Side-chain swaps in a minibinder against carboxy-S-adenosyl-L-methionine synthase

This site on carboxy-S-adenosyl-L-methionine synthase from Gammaproteobacteria mixes aromatic and aliphatic side chains with acidic, basic and other polar groups. A binder has to cover the nonpolar surface while leaving each polar group with either a partner or access to water. The binder examined here is a helical protein of 92 residues. All structures and outcomes are computed rather than measured, with each effect taken from a comparison of predicted interfaces.

Target sequence: MRNVTMNDPDDLFDRPSVPVKPFEFDADVARVFPDMVRRSVPGYAELVGLTGLIARRAVRPGTKCYDLGCSLGAVTRELLLQTPSDVAVIAVDASEAMIEGMGARLAGVPGIERLMPLCADLEAVEVSGAGLVVLNLTLQFIPPARRDALMARLRAGLVPGGMLVLAEKVEIPDAQGGRLMRTLHEDFKRANGYSELAISRKRAALERVLVPETVETHERRLRDAGFAGYSRWFQNLNFVAWVAWT

Starting binder sequence: MDEFYKALLELLSENLEIFKEMVEGIFSSEKSKEFGDKLFEIVKNKDLESFKKLLNISKFMLLIVASVVFLKNDPEQKEIKGELEEIFFSMI

Here is the predicted structure of the unmutated complex.
């Protein structure tokens, strides 16, 4: 057990008595968070990088990009690097800690002056004038009953020729295929250093808590929102990404 | 989602001594200290509803990562670190 010496004068000398940056500004957290996501999502670096290439092709001068649920800004960084100099990149997260951590992490990135961080519930954000909207592993945290309305509002916020990128973990309806994909995803996490000791029952119970939607459900949602078309451009195990156009 | 919040709350409330250290290390600025103190009391009281209200999903995930970073290379806390990692990985 490490010794805990809180509020002791000697303890103050072991830790700064003057506040240092909040943990969301800490370089270690800024490195570890994306690493933990990468170890959980098969092909995450490719998913993020190809989203950037889509933005490069899709986003016209004078429009906006929205990164909804931006976290520490993996996609936001790509949008800054890949889009024209007159495109605002609006990065939305409901956590002030994420917004501040993103700002610190992206300091010095070319195009940073175009970053418009917004600490808000993404469902409350008015999307307008958008050349691109990105939902990168974000929609899964919105209650299913509200996802259709959200998608319709995002579609309405796109300019003519604007696009939406959606990346999600999906459920495979075939019982054997679904079990296999869940097992392979678990194997992927284990292969990337996921701890296997001591808490297998808790882990098994937690793995079943989030019930992903199917590819068909997501594609129905895109059609019902009024997109003229869509295409799947990424699949790695049970993670899928679409681009949808107006 | 309640199950993830319950799992983290149980883990932290069962380990209050180290959690107090984590809170004071993670939320050490004047700006963040009030948040850390509130979080500690919620966990100490095992108050699930306040815990969910204080931590939206982004803050929840960030708290887990910050706790993993805080416990990095602490051999006495390896089990707690592993449990934190399992909660995070089970959400994705």
């Amino acid at each position: 057990m490490r010794n805990v010496t809180m509020n002791d004068p000697d303890d103050l000398f072991d830790r700064p008595s003057v506040p240092v940056k909040p943990f969301e500004f800490d370089a270690d957290v800024a490195r570890v968070f994306p690493d933990m996501v990468r170890r959980s999502v098969p092909g995450y670096a490719e998913l993020v990088g190809l989203t950037g290439l889509i933005a490069r092709r899709a986003v016209r001068p004078g429009t906006k990009c929205y990164d909804l649920g931006c976290s520490l800004g993996a996609v936001t960084r790509e949008l800054l690097l890949q889009t024209p100099s007159d495109v605002a990149v609006i990065a939305v997260d409901a956590s002030e800690a994420m917004i501040e951590g993103m700002g610190a992490r992206l300091a010095g990135v070319p195009g940073i002056e175009r970053l418009m961080p917004l600490c808000a519930d993404l469902e409350a954000v008015e999307v307008s004038g958008a050349g691109l909207v990105v939902l990168n592993l974000t929609l899964q945290f919105i209650p299913p009953a509200r996802r259709d309305a959200l998608m319709a509002r995002l579609r309405a916020g796109l300019v003519p020729g604007g696009m939406l990128v959606l990346a999600e973990k999906v459920e495979i309806p075939d019982a054997q295929g679904g079990r296999l994909m869940r097992t392979l995803h678990e194997d992927f996490k284990r292969a990337n250093g996921y701890s296997e000791l001591a808490i297998s029952r808790k882990r098994a119970a937690l793995e079943r808590v989030l019930v992903p939607e199917t590819v068909e459900t997501h594609e129905r949602r895109l059609r019902d929102a009024g997109f003229a078309g869509y295409s799947r451009w990424f699949q790695n195990l049970n993670f899928v990404a679409w681009v949808a156009w107006t | 989602m309640d199950e993830f919040y319950k799992a983290l709350l149980e883990l932290l409330s069962e380990n209050l001594e180290i959690f107090k250290e984590m809170v004071e290390g993670i939320f050490s600025s004047e700006k963040s200290k009030e948040f850390g103190d509130k979080l500690f009391e919620i966990v100490k009281n095992k108050d699930l509803e306040s815990f969910k209200k204080l931590l939206n999903i982004s803050k929840f995930m960030l708290l887990i990562v910050a706790s993993v970073v805080f416990l990095k290379n602490d051999p006495e806390q390896k089990e707690i670190k592993g449990e934190l990692e399992e909660i995070f990985f089970s959400m994705i």

Each candidate is built from the best design so far, called the parent, and compared with it. Swaps carry forward only when a candidate becomes the parent. Residues belong to the binder unless assigned to the target.

The first candidate swaps M to F at position 61 in helix 5, where the methionine only grazes target F33. After this swap, the predicted affinity is far lower. The candidate cannot be placed on the target with confidence, so its contacts are unknown. A rigid ring may not fit where a flexible chain does.

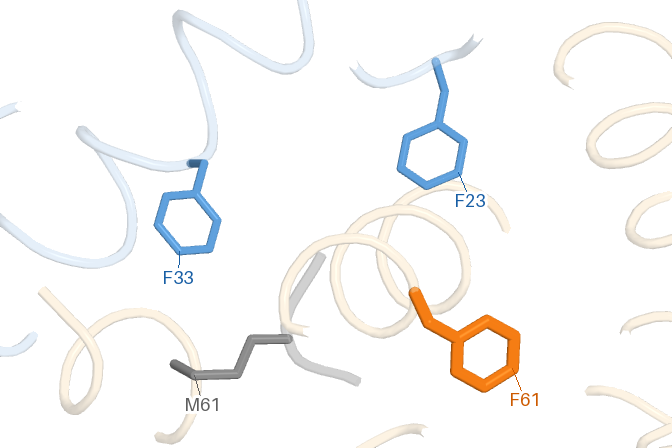
M to F at position 61, overlaid on the parent's pose, with the old side chain in gray, the new one in orange and target F23 and F33 in blue. Only one of the repeated predictions is pictured each time, with dashes for its possible hydrogen bonds; the text follows the consensus of the predictions, so the two can differ.

E to W at position 76 replaces a loop residue that has no stable contact with the target. Modelled binding deteriorates sharply, and no reliable pose emerges. The parent's contacts do not explain the loss, although a large aromatic group might disturb the loop.

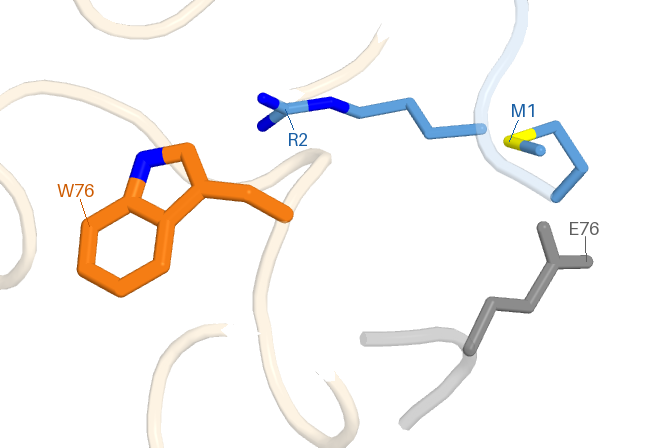
E to W at position 76, overlaid on the parent's pose, with target M1 and R2.

In helix 1, F to I at position 4 removes a ring that rests against target L206, V209 and L210. In this mutant, predicted binding is preserved, and the parent stays. I4 reaches only target V209, while L62 gains target F25 and E86 hydrogen-bonds to the backbone of target R203. These additions may offset the reduced packing.

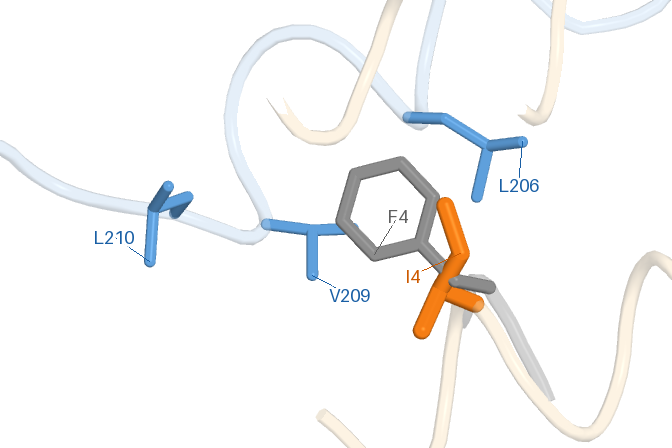
F to I at position 4, with target L206, V209 and L210.

M to Q at position 91 alters a helix 6 residue in light contact with target Q140, F141 and L210. With this swap, computed binding goes down. Q91 lies against target L210 and the binder shifts, gaining contacts with target F25 but losing others with target F23 and M98. A polar amide may be a poor match for this largely nonpolar neighborhood.

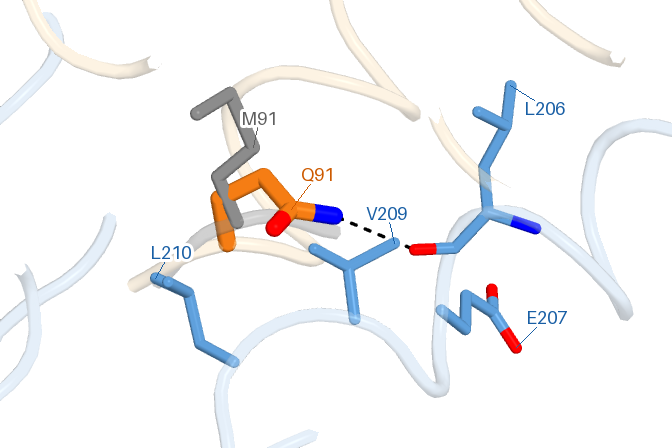
M to Q at position 91, with target L206, E207, V209 and L210.

The next candidate combines M to R at position 1, E to G at position 3, F to R at position 27 and F to Y at position 88. In the parent, M1 brushes target V209 and L210, E3 meets target V209, F27 meets target F23, and F88 sits against target F33, M36 and V37. After these swaps, the expected affinity is much lower, and the placement is uncertain. Adding charge or a hydroxyl at nonpolar contacts could be costly, but no single swap can be blamed.

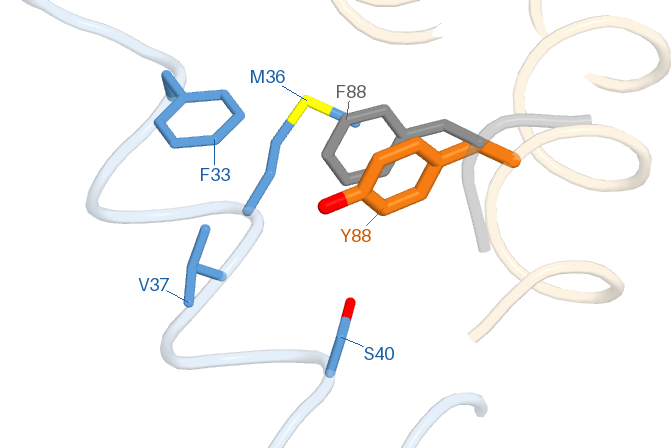
F to Y at position 88, with target F33, M36, V37 and S40.

I to S at position 57 shrinks a helix 5 residue that leans on target F141. Predicted binding improves, and this candidate becomes the parent. S57 still touches target F141 in a shifted pose, where E10 forms a salt bridge with target R203, M61 reaches target F141 and L62 reaches target F25. The gain may owe more to this repositioning than to serine itself.

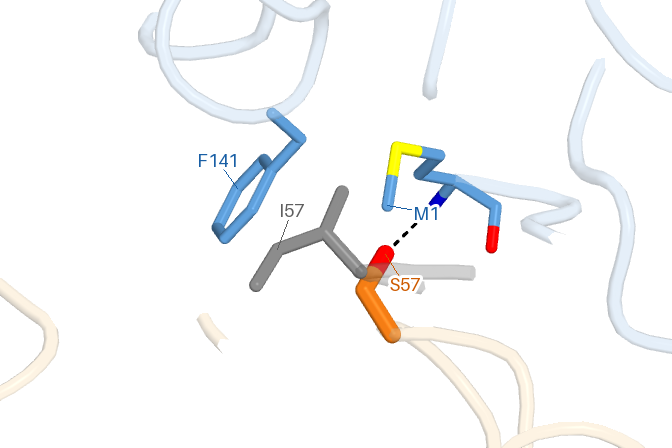
I to S at position 57, with target M1 and F141.

K to E at position 53 reverses a charge in helix 4 that makes no lasting contact with the target. The mutant's modelled binding is diminished. E53 also lacks a partner, while K78 gains target L197 and M91 loses a backbone hydrogen bond to target Q140. The cause appears indirect and is not clear from the contacts.

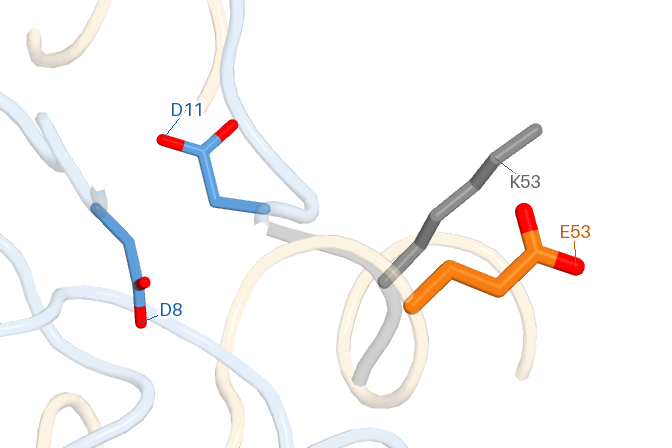
K to E at position 53, with target D8 and D11.

V to K at position 69 replaces a helix 5 residue nestled against target D28, V29 and V32. Here computed binding goes down steeply. K69 forms a salt bridge with target D26 and still touches target D28, but leaves both target valines. The ion pair apparently cannot repay the loss of compact hydrophobic packing.

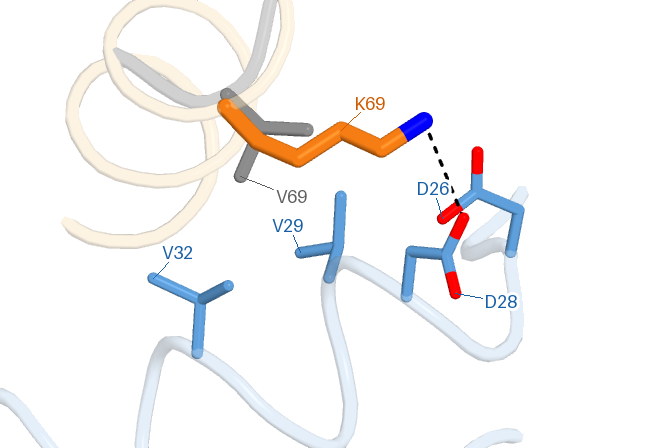
V to K at position 69, with target D26, D28, V29 and V32.

K to D at position 59, also in helix 5, removes a lysine that touches target S95 and forms a salt bridge with target E96. After the swap, the predicted affinity is higher, and D59 joins S57 in the parent. The aspartate hydrogen-bonds to target S95 and lies against both that residue and target F23. A short hydrogen-bond acceptor may suit this spot better than a long, mobile lysine, even without the salt bridge.

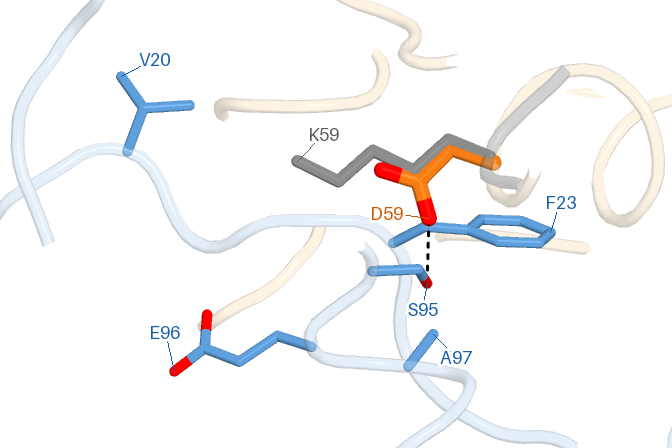
K to D at position 59, with target F23, S95 and E96.

K to E at position 72 changes a helix 5 residue with no consistent target partner. Modelled binding remains comparable, and the parent is retained. E72 likewise stays free of the target, which probably explains the tolerance. Elsewhere, M61 gains packing with target F33 and D59 loses packing with target S95.

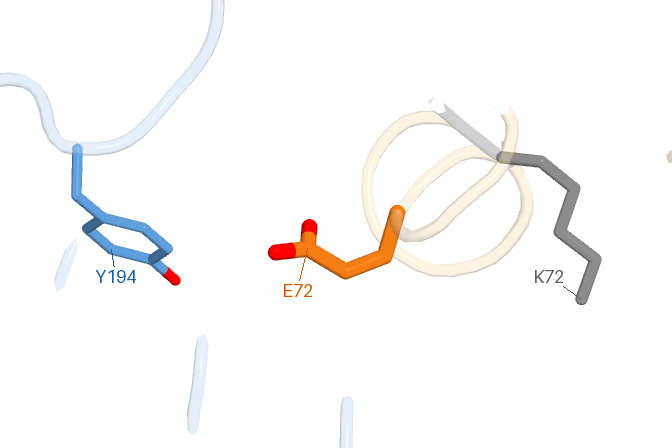
K to E at position 72, with the parent overlaid on the candidate's pose and target Y194 shown.

Another candidate carries L to W at position 11, K to D at position 31, K to Q at position 38 and I to H at position 92. L11 skims target R203, K31 skims target K21 and E24, and K38 has no regular contact. I92 rests on target S40 and F239 and makes a backbone hydrogen bond to target K169. The mutant's predicted binding is greatly diminished. With no dependable pose, the effects of added bulk, altered charge and a more polar terminal residue cannot be separated.

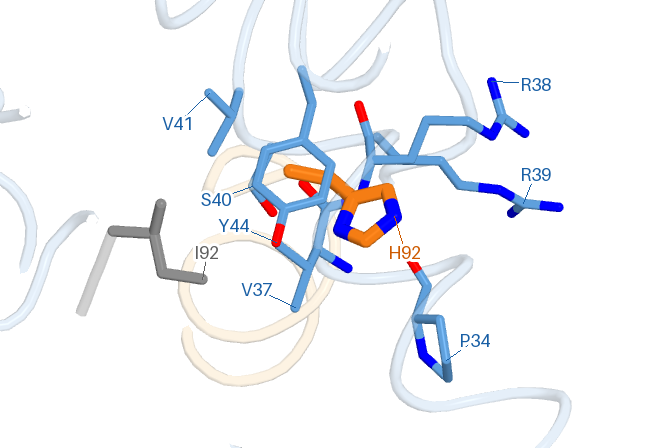
I to H at position 92, overlaid on the parent's pose, with target V37, S40, V41 and their neighbors.

S to V at position 57 replaces a serine that, in the current parent, only grazes target F141. Computed binding stays put, and S57 is kept. V57 makes fuller contact with target F141, while D59 loses packing with target S95. The position seems to accept both polar and nonpolar residues of modest size.

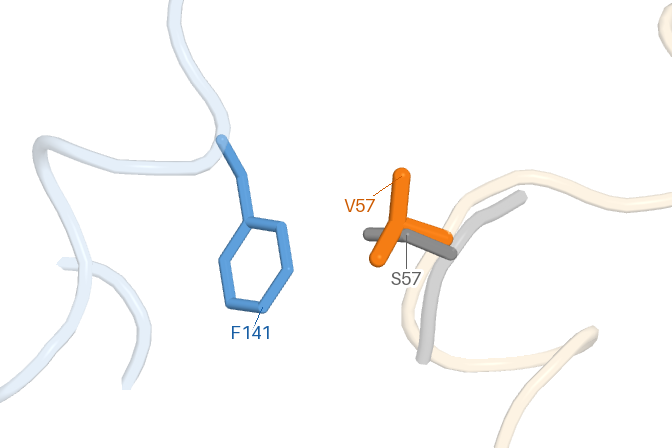
S to V at position 57, with target F141.

I to Y at position 26, S to F at position 57, D to T at position 59 and E to M at position 86 are tested together. I26 has no stable contact, S57 brushes target F141, and D59 engages target F23 and S95. E86 touches target L197 and R203 and hydrogen-bonds to the backbone of target A204. After these swaps, the expected affinity is lower. Y26 and F57 settle against target V29 and F141, respectively, but T59 keeps only its hydrogen bond, M86 keeps only target R203, and F89 loses target S40. The losses plausibly outweigh the added aromatic packing, although no swap is isolated.

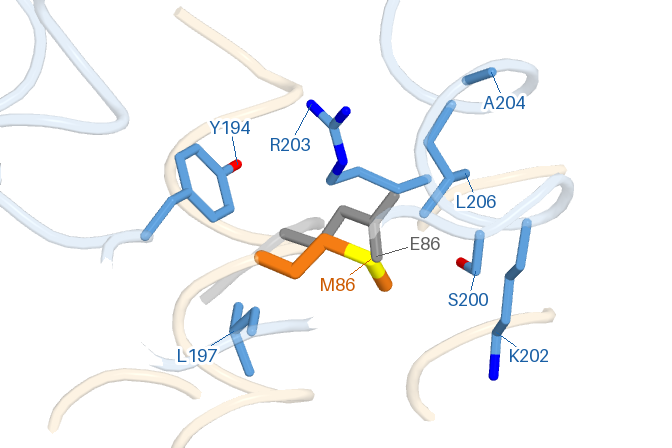
E to M at position 86, with target L197, S200, R203, A204 and their neighbors.

A further set comprises K to R at positions 31 and 38, D to E at position 59 and E to I at position 79. K31 lightly touches target K21 and E24, D59 engages target F23 and S95, and the other two lack steady partners. Predicted binding deteriorates. R31 remains peripheral, R38 and I79 find no partner, and E59 keeps target F23 but loses target S95. E86, I87 and F89 each lose an interaction too. Glutamate may be too long for the serine hydrogen bond, though the other swaps could contribute.

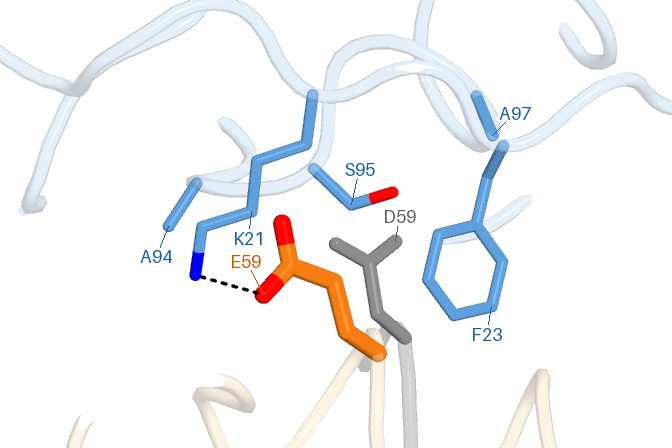
D to E at position 59, with target K21, F23, A94, S95 and A97.

The next candidate has E to L at position 3, K to T at position 31, E to V at position 34 and S to N at position 58. E3 meets target V209, K31 skims target K21 and E24, and E34 has no lasting contact. S58 hydrogen-bonds to target D93 and touches target M98. In this mutant, modelled binding is diminished. L3 and N58 keep the old partners, T31 brushes target P19, V20 and K21, and V34 gains target V20, so the contacts leave the decline unexplained.

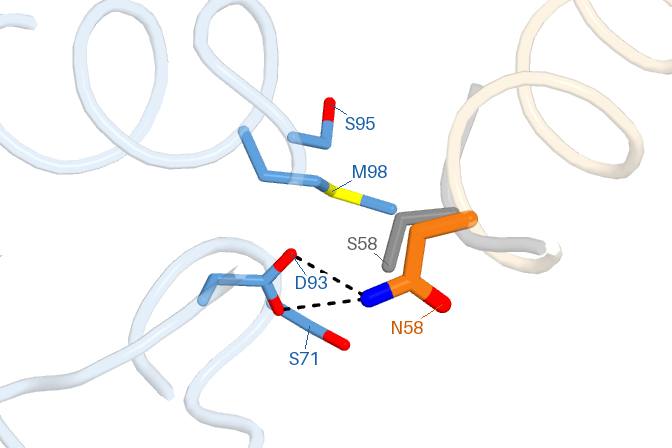
S to N at position 58, with target S71, D93, S95 and M98.

K to E at position 53 is tried again, now in the parent carrying D59, where the lysine still has no stable contact. Computed binding stays level, and the swap is not kept. E53 finds no partner, and M61 gains target F33. The earlier penalty may depend on the surrounding sequence or reflect variation between predictions.

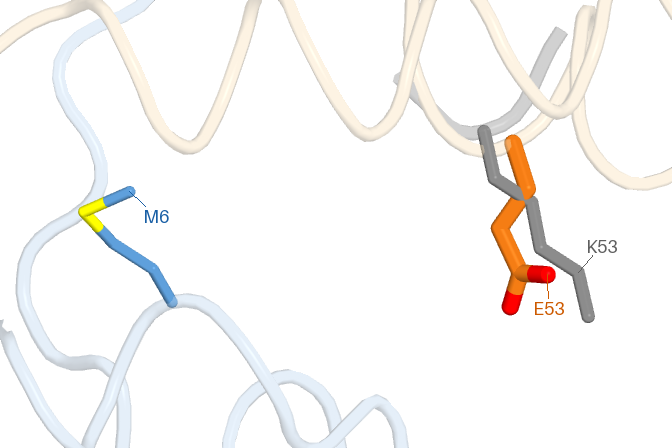
K to E at position 53, with target M6.

N to S at position 56, S to I at position 57, K to E at position 72 and I to Y at position 92 form another candidate. N56 touches target A94 and hydrogen-bonds to its backbone, S57 grazes target F141, and K72 has no regular partner. I92 meets target S40 and F239, with a backbone hydrogen bond to target K169. After these swaps, the predicted affinity is higher, and all four are kept. Y92 retains that bond and spreads across target V37, S40, V41 and L137. I57 presses against target F141, S56 only brushes target A94 and S95, and E72 stays free. M61 gains target F33 and F88 gains target V37, while F89 loses target S40. Broader packing by the tyrosine is a plausible contributor, but the gain belongs to the set.

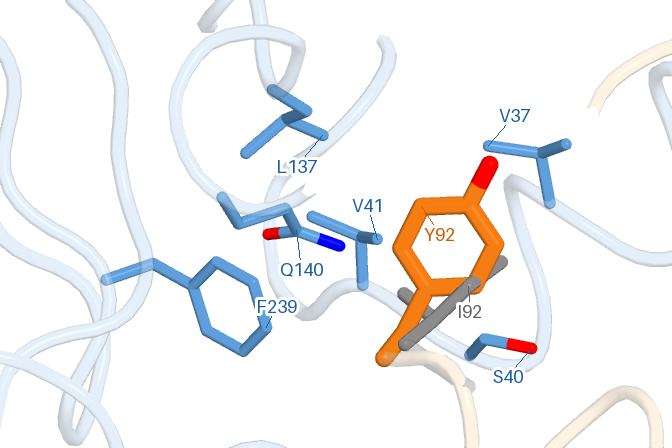
I to Y at position 92, with target V37, S40, V41, L137 and F239.

This candidate is the best overall, with a confidently modelled interface and predicted binding far better than that of the start. Position 57 is back to isoleucine, so the net differences are S56, D59, E72 and Y92.

Final binder sequence: MDEFYKALLELLSENLEIFKEMVEGIFSSEKSKEFGDKLFEIVKNKDLESFKKLLSISDFMLLIVASVVFLENDPEQKEIKGELEEIFFSMY

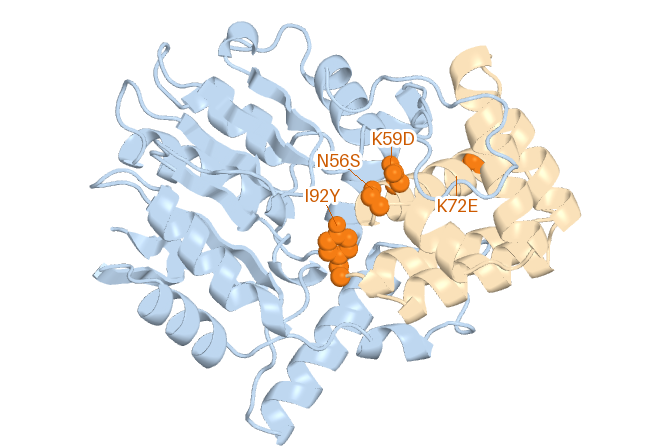
The whole final complex, with the target in pale blue, the binder in pale orange and the side chains that differ from the start as orange spheres.

The predictions favor an interface carried by hydrophobic faces on helices 5 and 6. Flexible M61, aliphatic L62 and V65, compact V69 and aromatic F88 cover the target's nonpolar residues from F23 to V37. Position 57 meets target F141 and tolerates serine, valine or isoleucine. Methionine is preferred to glutamine at position 91, and the best design ends in a tyrosine whose backbone bonds to target K169. Helix 1 adds packing around target L206 and V209, with either phenylalanine or isoleucine accepted at position 4.

Around this core, the favored design uses short polar residues, S58 for target D93 and D59 for target S95. Acidic E10, E79, E83 and E86 face the target's basic stretch from R201 to R203. The predictions argue against phenylalanine at position 61, lysine at position 69 and tryptophan at loop position 76, and less directly against replacing D59, E86 or F88. They give no support to trading close hydrophobic packing for a salt bridge.